An arginine on one of the target's helices hydrogen-bonds to the binder's backbone, just where the binder's first helix gives way to a loop. The target is a VapC family toxin of a type II toxin-antitoxin system, from a Gammaproteobacteria bacterium, and its partner is an 80-residue minibinder. Every structure and outcome here is computed, with no confirmation by experiment.

Target sequence: MNFWDASALVQLYLRESRVEALESILESDPNCAIWWGTHVEYASAISRREREGDLGPDQSADLFRRFDKLVLQGFHEIAPTHRLRSTARRLLRVHSLKAADALQLAAAIQVADNEPSQIGFVCLDARLNEAARREGFPILVNR

Starting binder: SLEREFKLVLHVFYINVPASEETFDRVSELIKKYKKLAEKDPEKAKEVLELFKILVSKLKKGDPEAEKYLKAIEELLAQS

Backbone model:
Amino acid sequence: MNFWDASALVQLYLRESRVEALESILESDPNCAIWWGTHVEYASAISRREREGDLGPDQSADLFRRFDKLVLQGFHEIAPTHRLRSTARRLLRVHSLKAADALQLAAAIQVADNEPSQIGFVCLDARLNEAARREGFPILVNR
Amino acid sequence: SLEREFKLVLHVFYINVPASEETFDRVSELIKKYKKLAEKDPEKAKEVLELFKILVSKLKKGDPEAEKYLKAIEELLAQS
Repeated sequence: MNFWDASALVQLYLRESRVEALESILESDPNCAIWWGTHVEYASAISRREREGDLGPDQSADLFRRFDKLVLQGFHEIAPTHRLRSTARRLLRVHSLKAADALQLAAAIQVADNEPSQIGFVCLDARLNEAARREGFPILVNR
Repeated sequence: SLEREFKLVLHVFYINVPASEETFDRVSELIKKYKKLAEKDPEKAKEVLELFKILVSKLKKGDPEAEKYLKAIEELLAQS
């Protein structure tokens, strides 16, 4: 099982960057864990591209529908909890992260259940990857 | 494993396989039924999974034979 940050997951659908590396990771282990808030981050990314004219309304509707089905049927979605929130607050004190990134990392720590070395971290953000590396996660997309 | 292979079929279908709204809804319903079947009858689920692999491959290519496999899966899952 690998944990997928919103930055990486969005690119599987939008296919703008690092698609070959992301598809290879998915093929090697299709068991994906995602943070509950990733659904909202995906929606933000699609909506922005629609507003900017990069996606038509029908394309955006299709991307939302496909993602909704995959979340329901394919992903292990990590729910918001008091424990996860406490972990995210701790991470913000020791890593230079945005609030959203701290929630992503807190979700990864929760699914890893004291064994971060057993859960690959799939992310395109260099700062979040460095924090995850320091927390003991294997980083699957280098750079 | 059977679960791993099915998850890959899910990801390929939802990420990058063109389909009409009708086909999308039919396949999505079959995926739900498959997940229930895989818990109850892994051997039959293995048979259905091989048909899903062929279906997804044919849909990706725009092959009209995809409808044949879609109907075959519907029939197998209706018997469960």

That arginine is target R66. Mutations always refer to the binder, and each design is built from the running best, initially the starting sequence.

The first design pairs F13E with S28Y. Binder F13 hydrogen-bonds through its backbone to target R66, while S28, on the second helix, rests against target K69 and bonds through its backbone to Q73. Given both mutations, the binder will likely bind far worse. No reliable pose emerges, so neither mutation can be singled out.

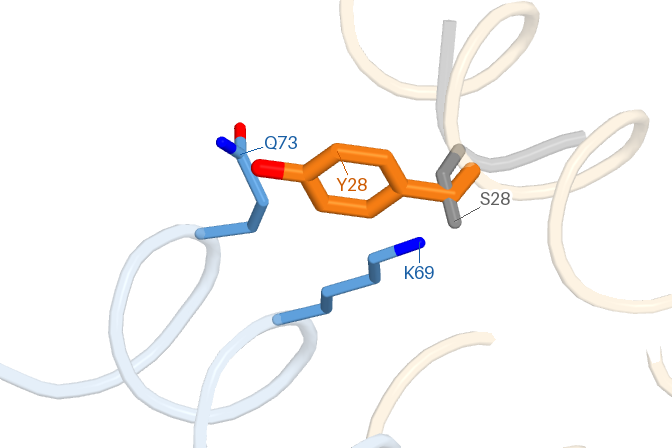
S28Y beside target K69 and Q73, with the old side chain gray, the new one orange and target residues blue. Dashes in these pictures mark polar contacts in a single prediction; the text goes by what most predictions agree on, which may be fewer bonds.

Next come V17D and D25Y. The loop residue V17 offers its backbone to target R66, and binder D25 only grazes target R65. When these mutations are applied, predicted binding weakens sharply. The binder cannot be placed with confidence, leaving no contacts to explain the loss.

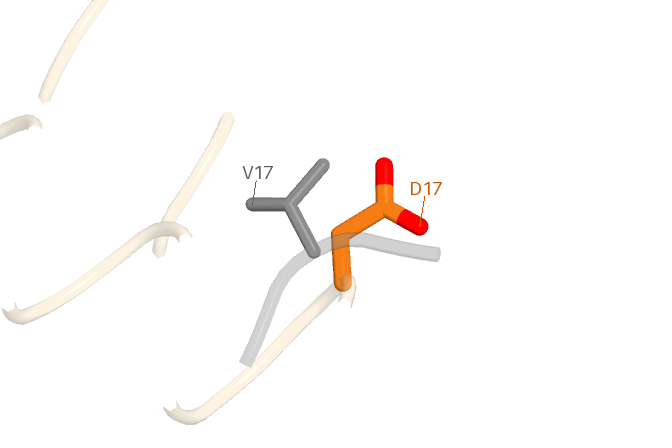
V17D, with no target residue near enough to draw.

E3D and K32E alter a first-helix glutamate with no lasting target contact and a second-helix lysine that brushes target Q73. Carrying both, the modeled complex appears more stable, and this becomes the running best. Binder D3 skims target N31, E32 packs against and hydrogen-bonds to target Q73, and binder Y14 gains packing there too. A closer fit around that glutamine may help, but the credit belongs to the pair.

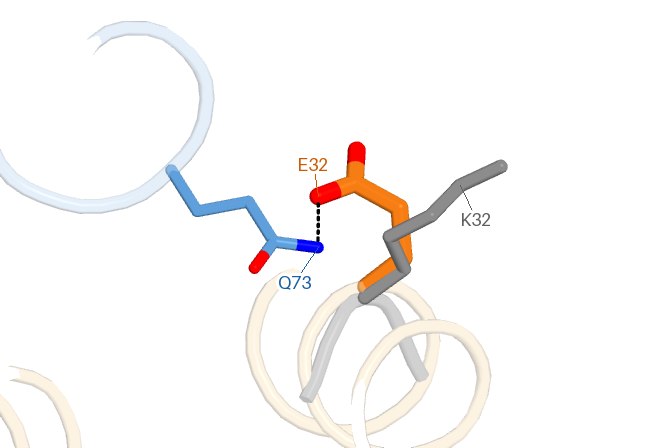
K32E beside target Q73.

E32R reverses the charge of the glutamate now bonded to target Q73. The prediction is essentially no change from the running best, so E32 stays. The arginine hardly reaches Q73 and binder E21 loses its salt bridge to target R65, while binder N16 gains a hydrogen bond to target E23. Either these shifts offset one another or the bond from position 32 matters little.

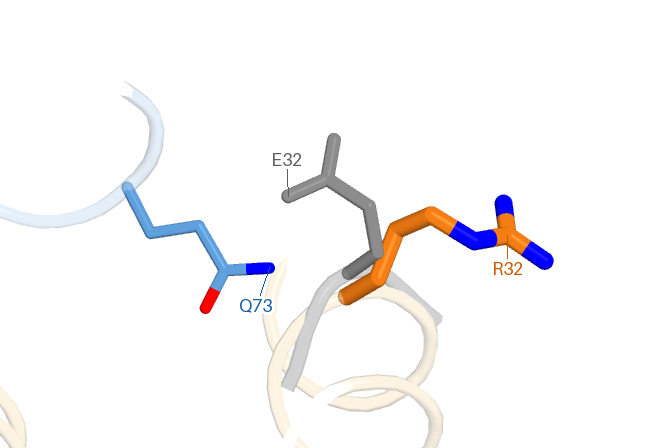
E32R beside target Q73.

L8K replaces a first-helix leucine lying against target E27 and P30. As modeled, it appears to enhance binding, and it is carried forward. The lysine keeps only the P30 contact. Elsewhere, binder E32 gains a salt bridge to target K69 and binder K35 a hydrogen bond to target Q73, while binder H11 and Y14 give up some contacts. A positive charge may suit the acidic neighborhood of target E27 and D29, although K8 forms no salt bridge.

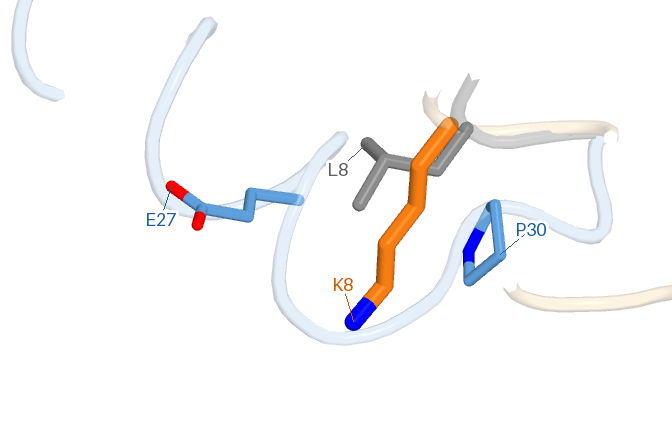
L8K with target E27 and P30.

K8S shortens the side chain resting on target P30. The computed result is weaker binding. Serine scarcely meets the proline, and although binder H11 regains a hydrogen bond to that residue's backbone, position 8 seems to need more reach.

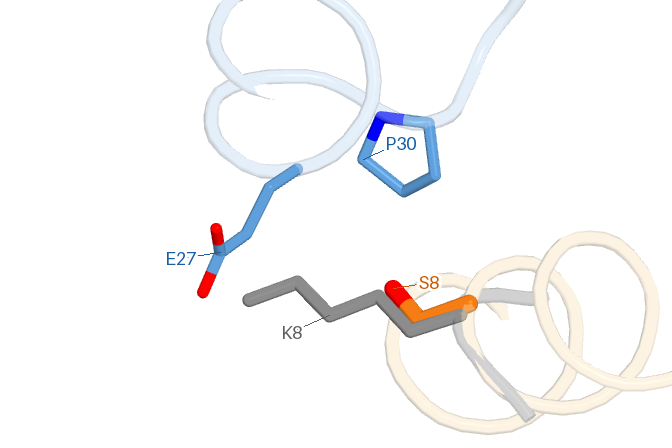
K8S with target E27 and P30.

F24I and K35N both fall on the second helix. Binder F24 lies across target R65, R66 and K69, and K35 hydrogen-bonds to the backbone and side chain of target Q73. With this pair, the binder is expected to bind far worse. Isoleucine retains only R66, asparagine makes no lasting contact, and the salt bridge from binder E32 disappears. Both shorter side chains plausibly contribute.

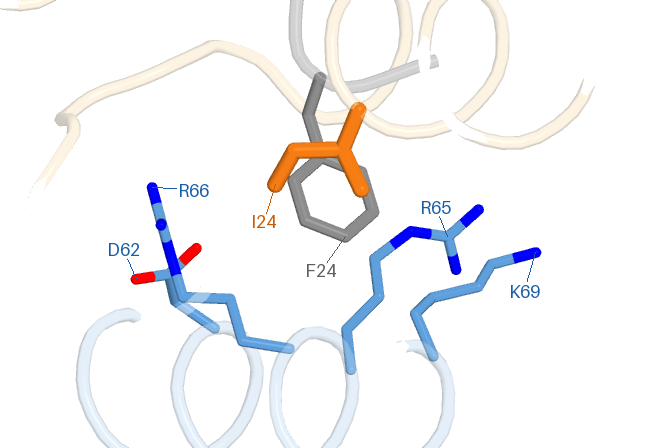
F24I among target D62, R65, R66 and K69.

L10N puts a polar amide in place of a first-helix leucine packed against target L70 and Q73. Once it is applied, predicted binding weakens. Asparagine only brushes those residues and target G74, suggesting that it makes a poorer partner for the nonpolar side chain of L70.

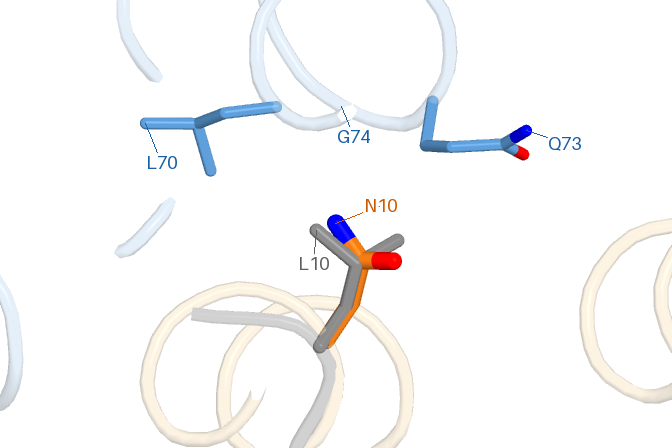
L10N with target L70, Q73 and G74.

F13P changes a residue whose contact is a hydrogen bond from its backbone to target R66. Carrying it, the modeled complex appears far less stable than the running best, and no dependable pose is found. Proline lacks an amide hydrogen and may distort the helix that presents this backbone. The earlier design with glutamate here also lost its pose, so phenylalanine itself may matter, though that design had a second mutation.

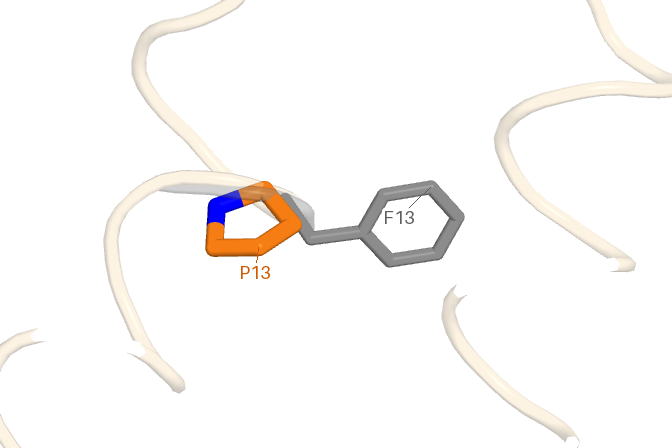
F13P, with no target residue within drawing distance.

Y14Q and N16D sit near the end of the first helix. Binder Y14 packs against target K69 and L70 and bonds through its backbone to R66, while N16 hydrogen-bonds to target R15 and E23. The prediction is a large regression from the running best. Glutamine loses the K69 packing, and binder F13 loses its bond to target R66. Aspartate forms a salt bridge with R15 but sits close to the negative E23. Lost packing and charge repulsion could both be responsible.

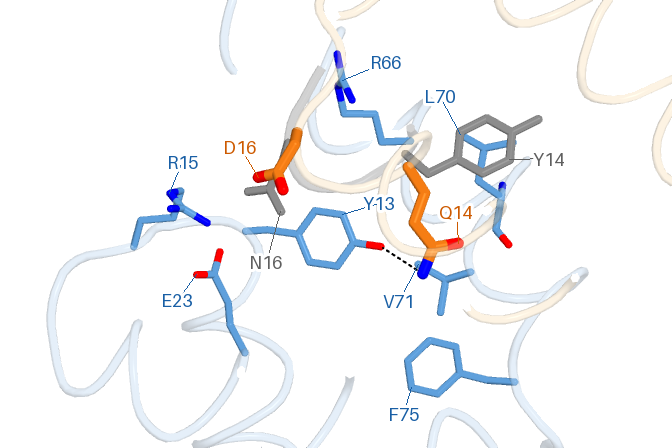
Y14Q and N16D amid target residues including R15, E23, R66 and L70.

N16V changes only the asparagine that links target R15 and E23. In the model, it appears to impair binding. Valine holds no steady contact, probably because its side chain cannot hydrogen-bond. A neutral amide, able both to donate and to accept, seems well suited between opposite charges.

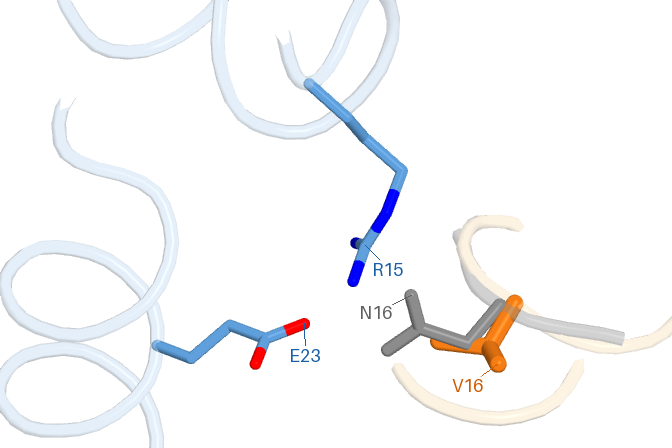
N16V with target R15 and E23.

F24I returns alongside K35R, again replacing the ring on target R65, R66 and K69 and the lysine bonded to target Q73. Computed binding is weaker. Isoleucine reaches R65 and R66 but misses K69, and arginine keeps only the bond to the Q73 backbone. The loss is milder than with K35N, suggesting that a long hydrogen-bond donor at position 35 is useful.

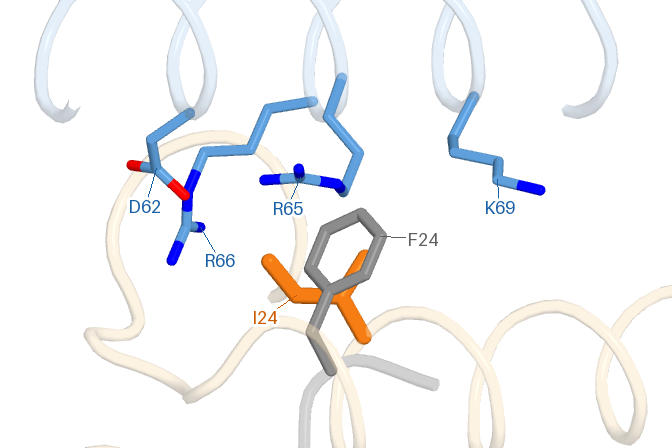
F24I among target D62, R65, R66 and K69.

I31F enlarges a second-helix residue that leans on target Q73. Given this mutation, the binder is predicted to bind better, and the design becomes the running best. The ring itself only grazes Q73, but binder Y14 and S28 recover their contacts with it, while binder K35 loses its bond to that side chain and E32 its salt bridge. The benefit may be indirect, through how the binder's helices settle together.

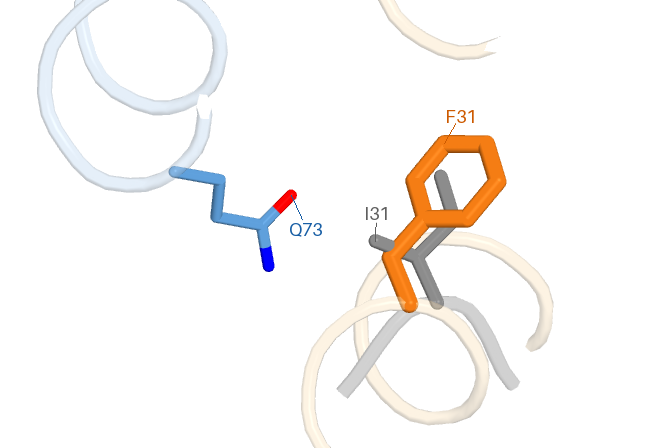
I31F beside target Q73.

Y14H exchanges the tyrosine, now against target K69, L70 and Q73, for a smaller, more polar ring. When it is applied, binding is expected to weaken greatly. Histidine preserves the hydrogen bonds but loses packing against Q73, and binder L10 slips off target L70. Together with the glutamine design, this suggests that tyrosine's broad ring supplies something hydrogen bonds alone do not.

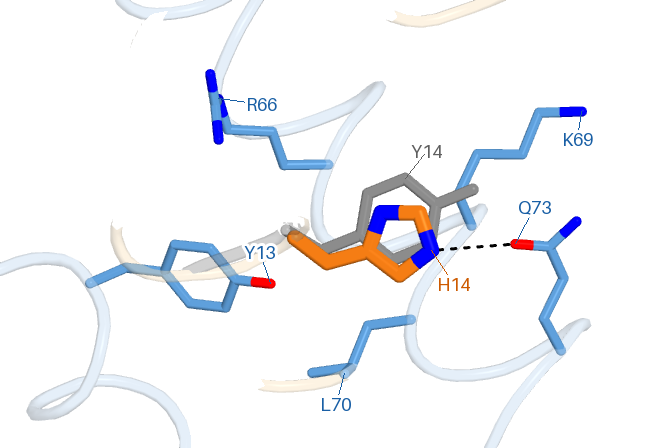
Y14H with target Y13, R66, K69, L70 and Q73.

I15L comes with K35R. Binder I15 nestles against target L12, Y13 and L70, and K35 bonds to the backbone of target Q73. Carrying both, the predicted complex appears less stable than the running best. Leucine keeps the same partners, but arginine scarcely touches Q73, and binder E32 lets go of it. Loosening there is one possible cause, and leucine's different shape is another.

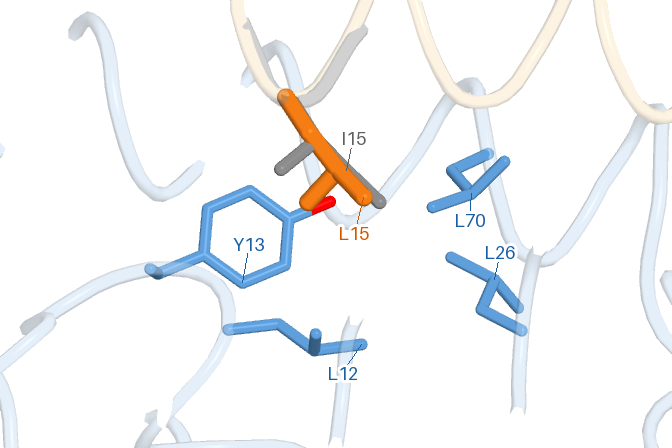
I15L with target L12, Y13, L26 and L70.

E32K and A72K replace the glutamate bonded to target Q73 and a fourth-helix alanine with no regular target contact. The prediction is about level with the running best, and neither is kept. Binder K32 only brushes Q73, and K72 gains no partner. As with arginine, position 32 seems tolerant of a charge reversal.

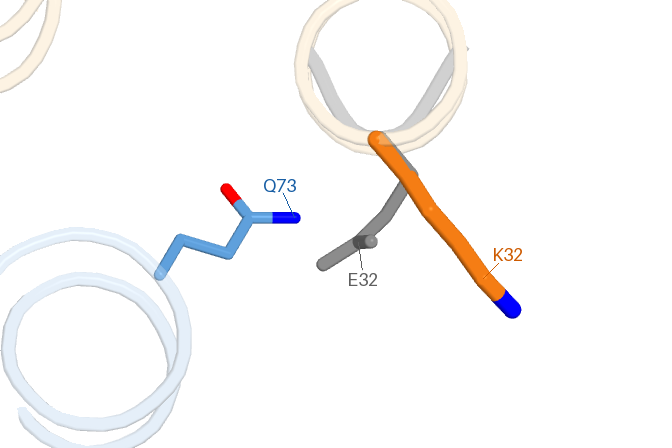
E32K beside target Q73.

The best design overall carries E3D, L8K, I31F and K32E. It is predicted to bind far better than the start, with a confidently modeled interface.

Final binder: SLDREFKKVLHVFYINVPASEETFDRVSELFEKYKKLAEKDPEKAKEVLELFKILVSKLKKGDPEAEKYLKAIEELLAQS

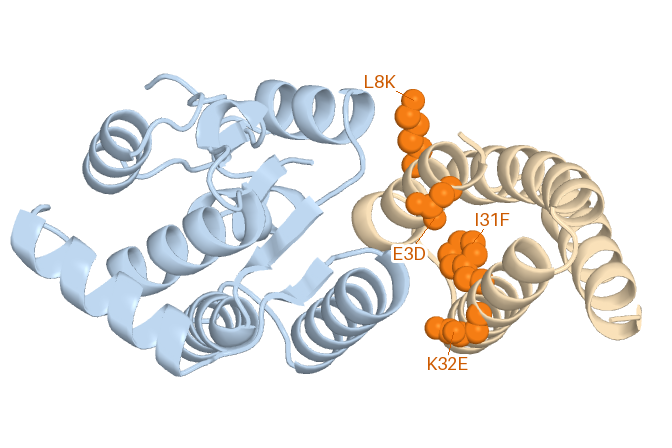
The final complex, with the target pale blue, the binder pale orange and side chains that differ from the start as orange spheres.

The predictions favor a binder whose first helix covers target L70 with nonpolar and aromatic side chains: leucine at 10, tyrosine at 14 and isoleucine at 15, alongside the untested H11. The backbone at binder positions 13, 14 and 17 should stay presented to target R66. Position 16 suits a neutral amide between target R15 and E23, and position 8 suits a lysine reaching target P30. On the second helix, the predictions favor phenylalanine at 31 and, on evidence from paired mutations, phenylalanine at 24 across target R65, R66 and K69, with lysine at 35 reaching target Q73. Position 32 accepts long side chains of either charge.

They disfavor proline at 13, smaller side chains at 14, small polar ones at 8 or 10, and valine at 16. Acidic residues at 13, 16 and 17 also deserve caution despite the target's nearby arginines, although each appears only in company with another mutation.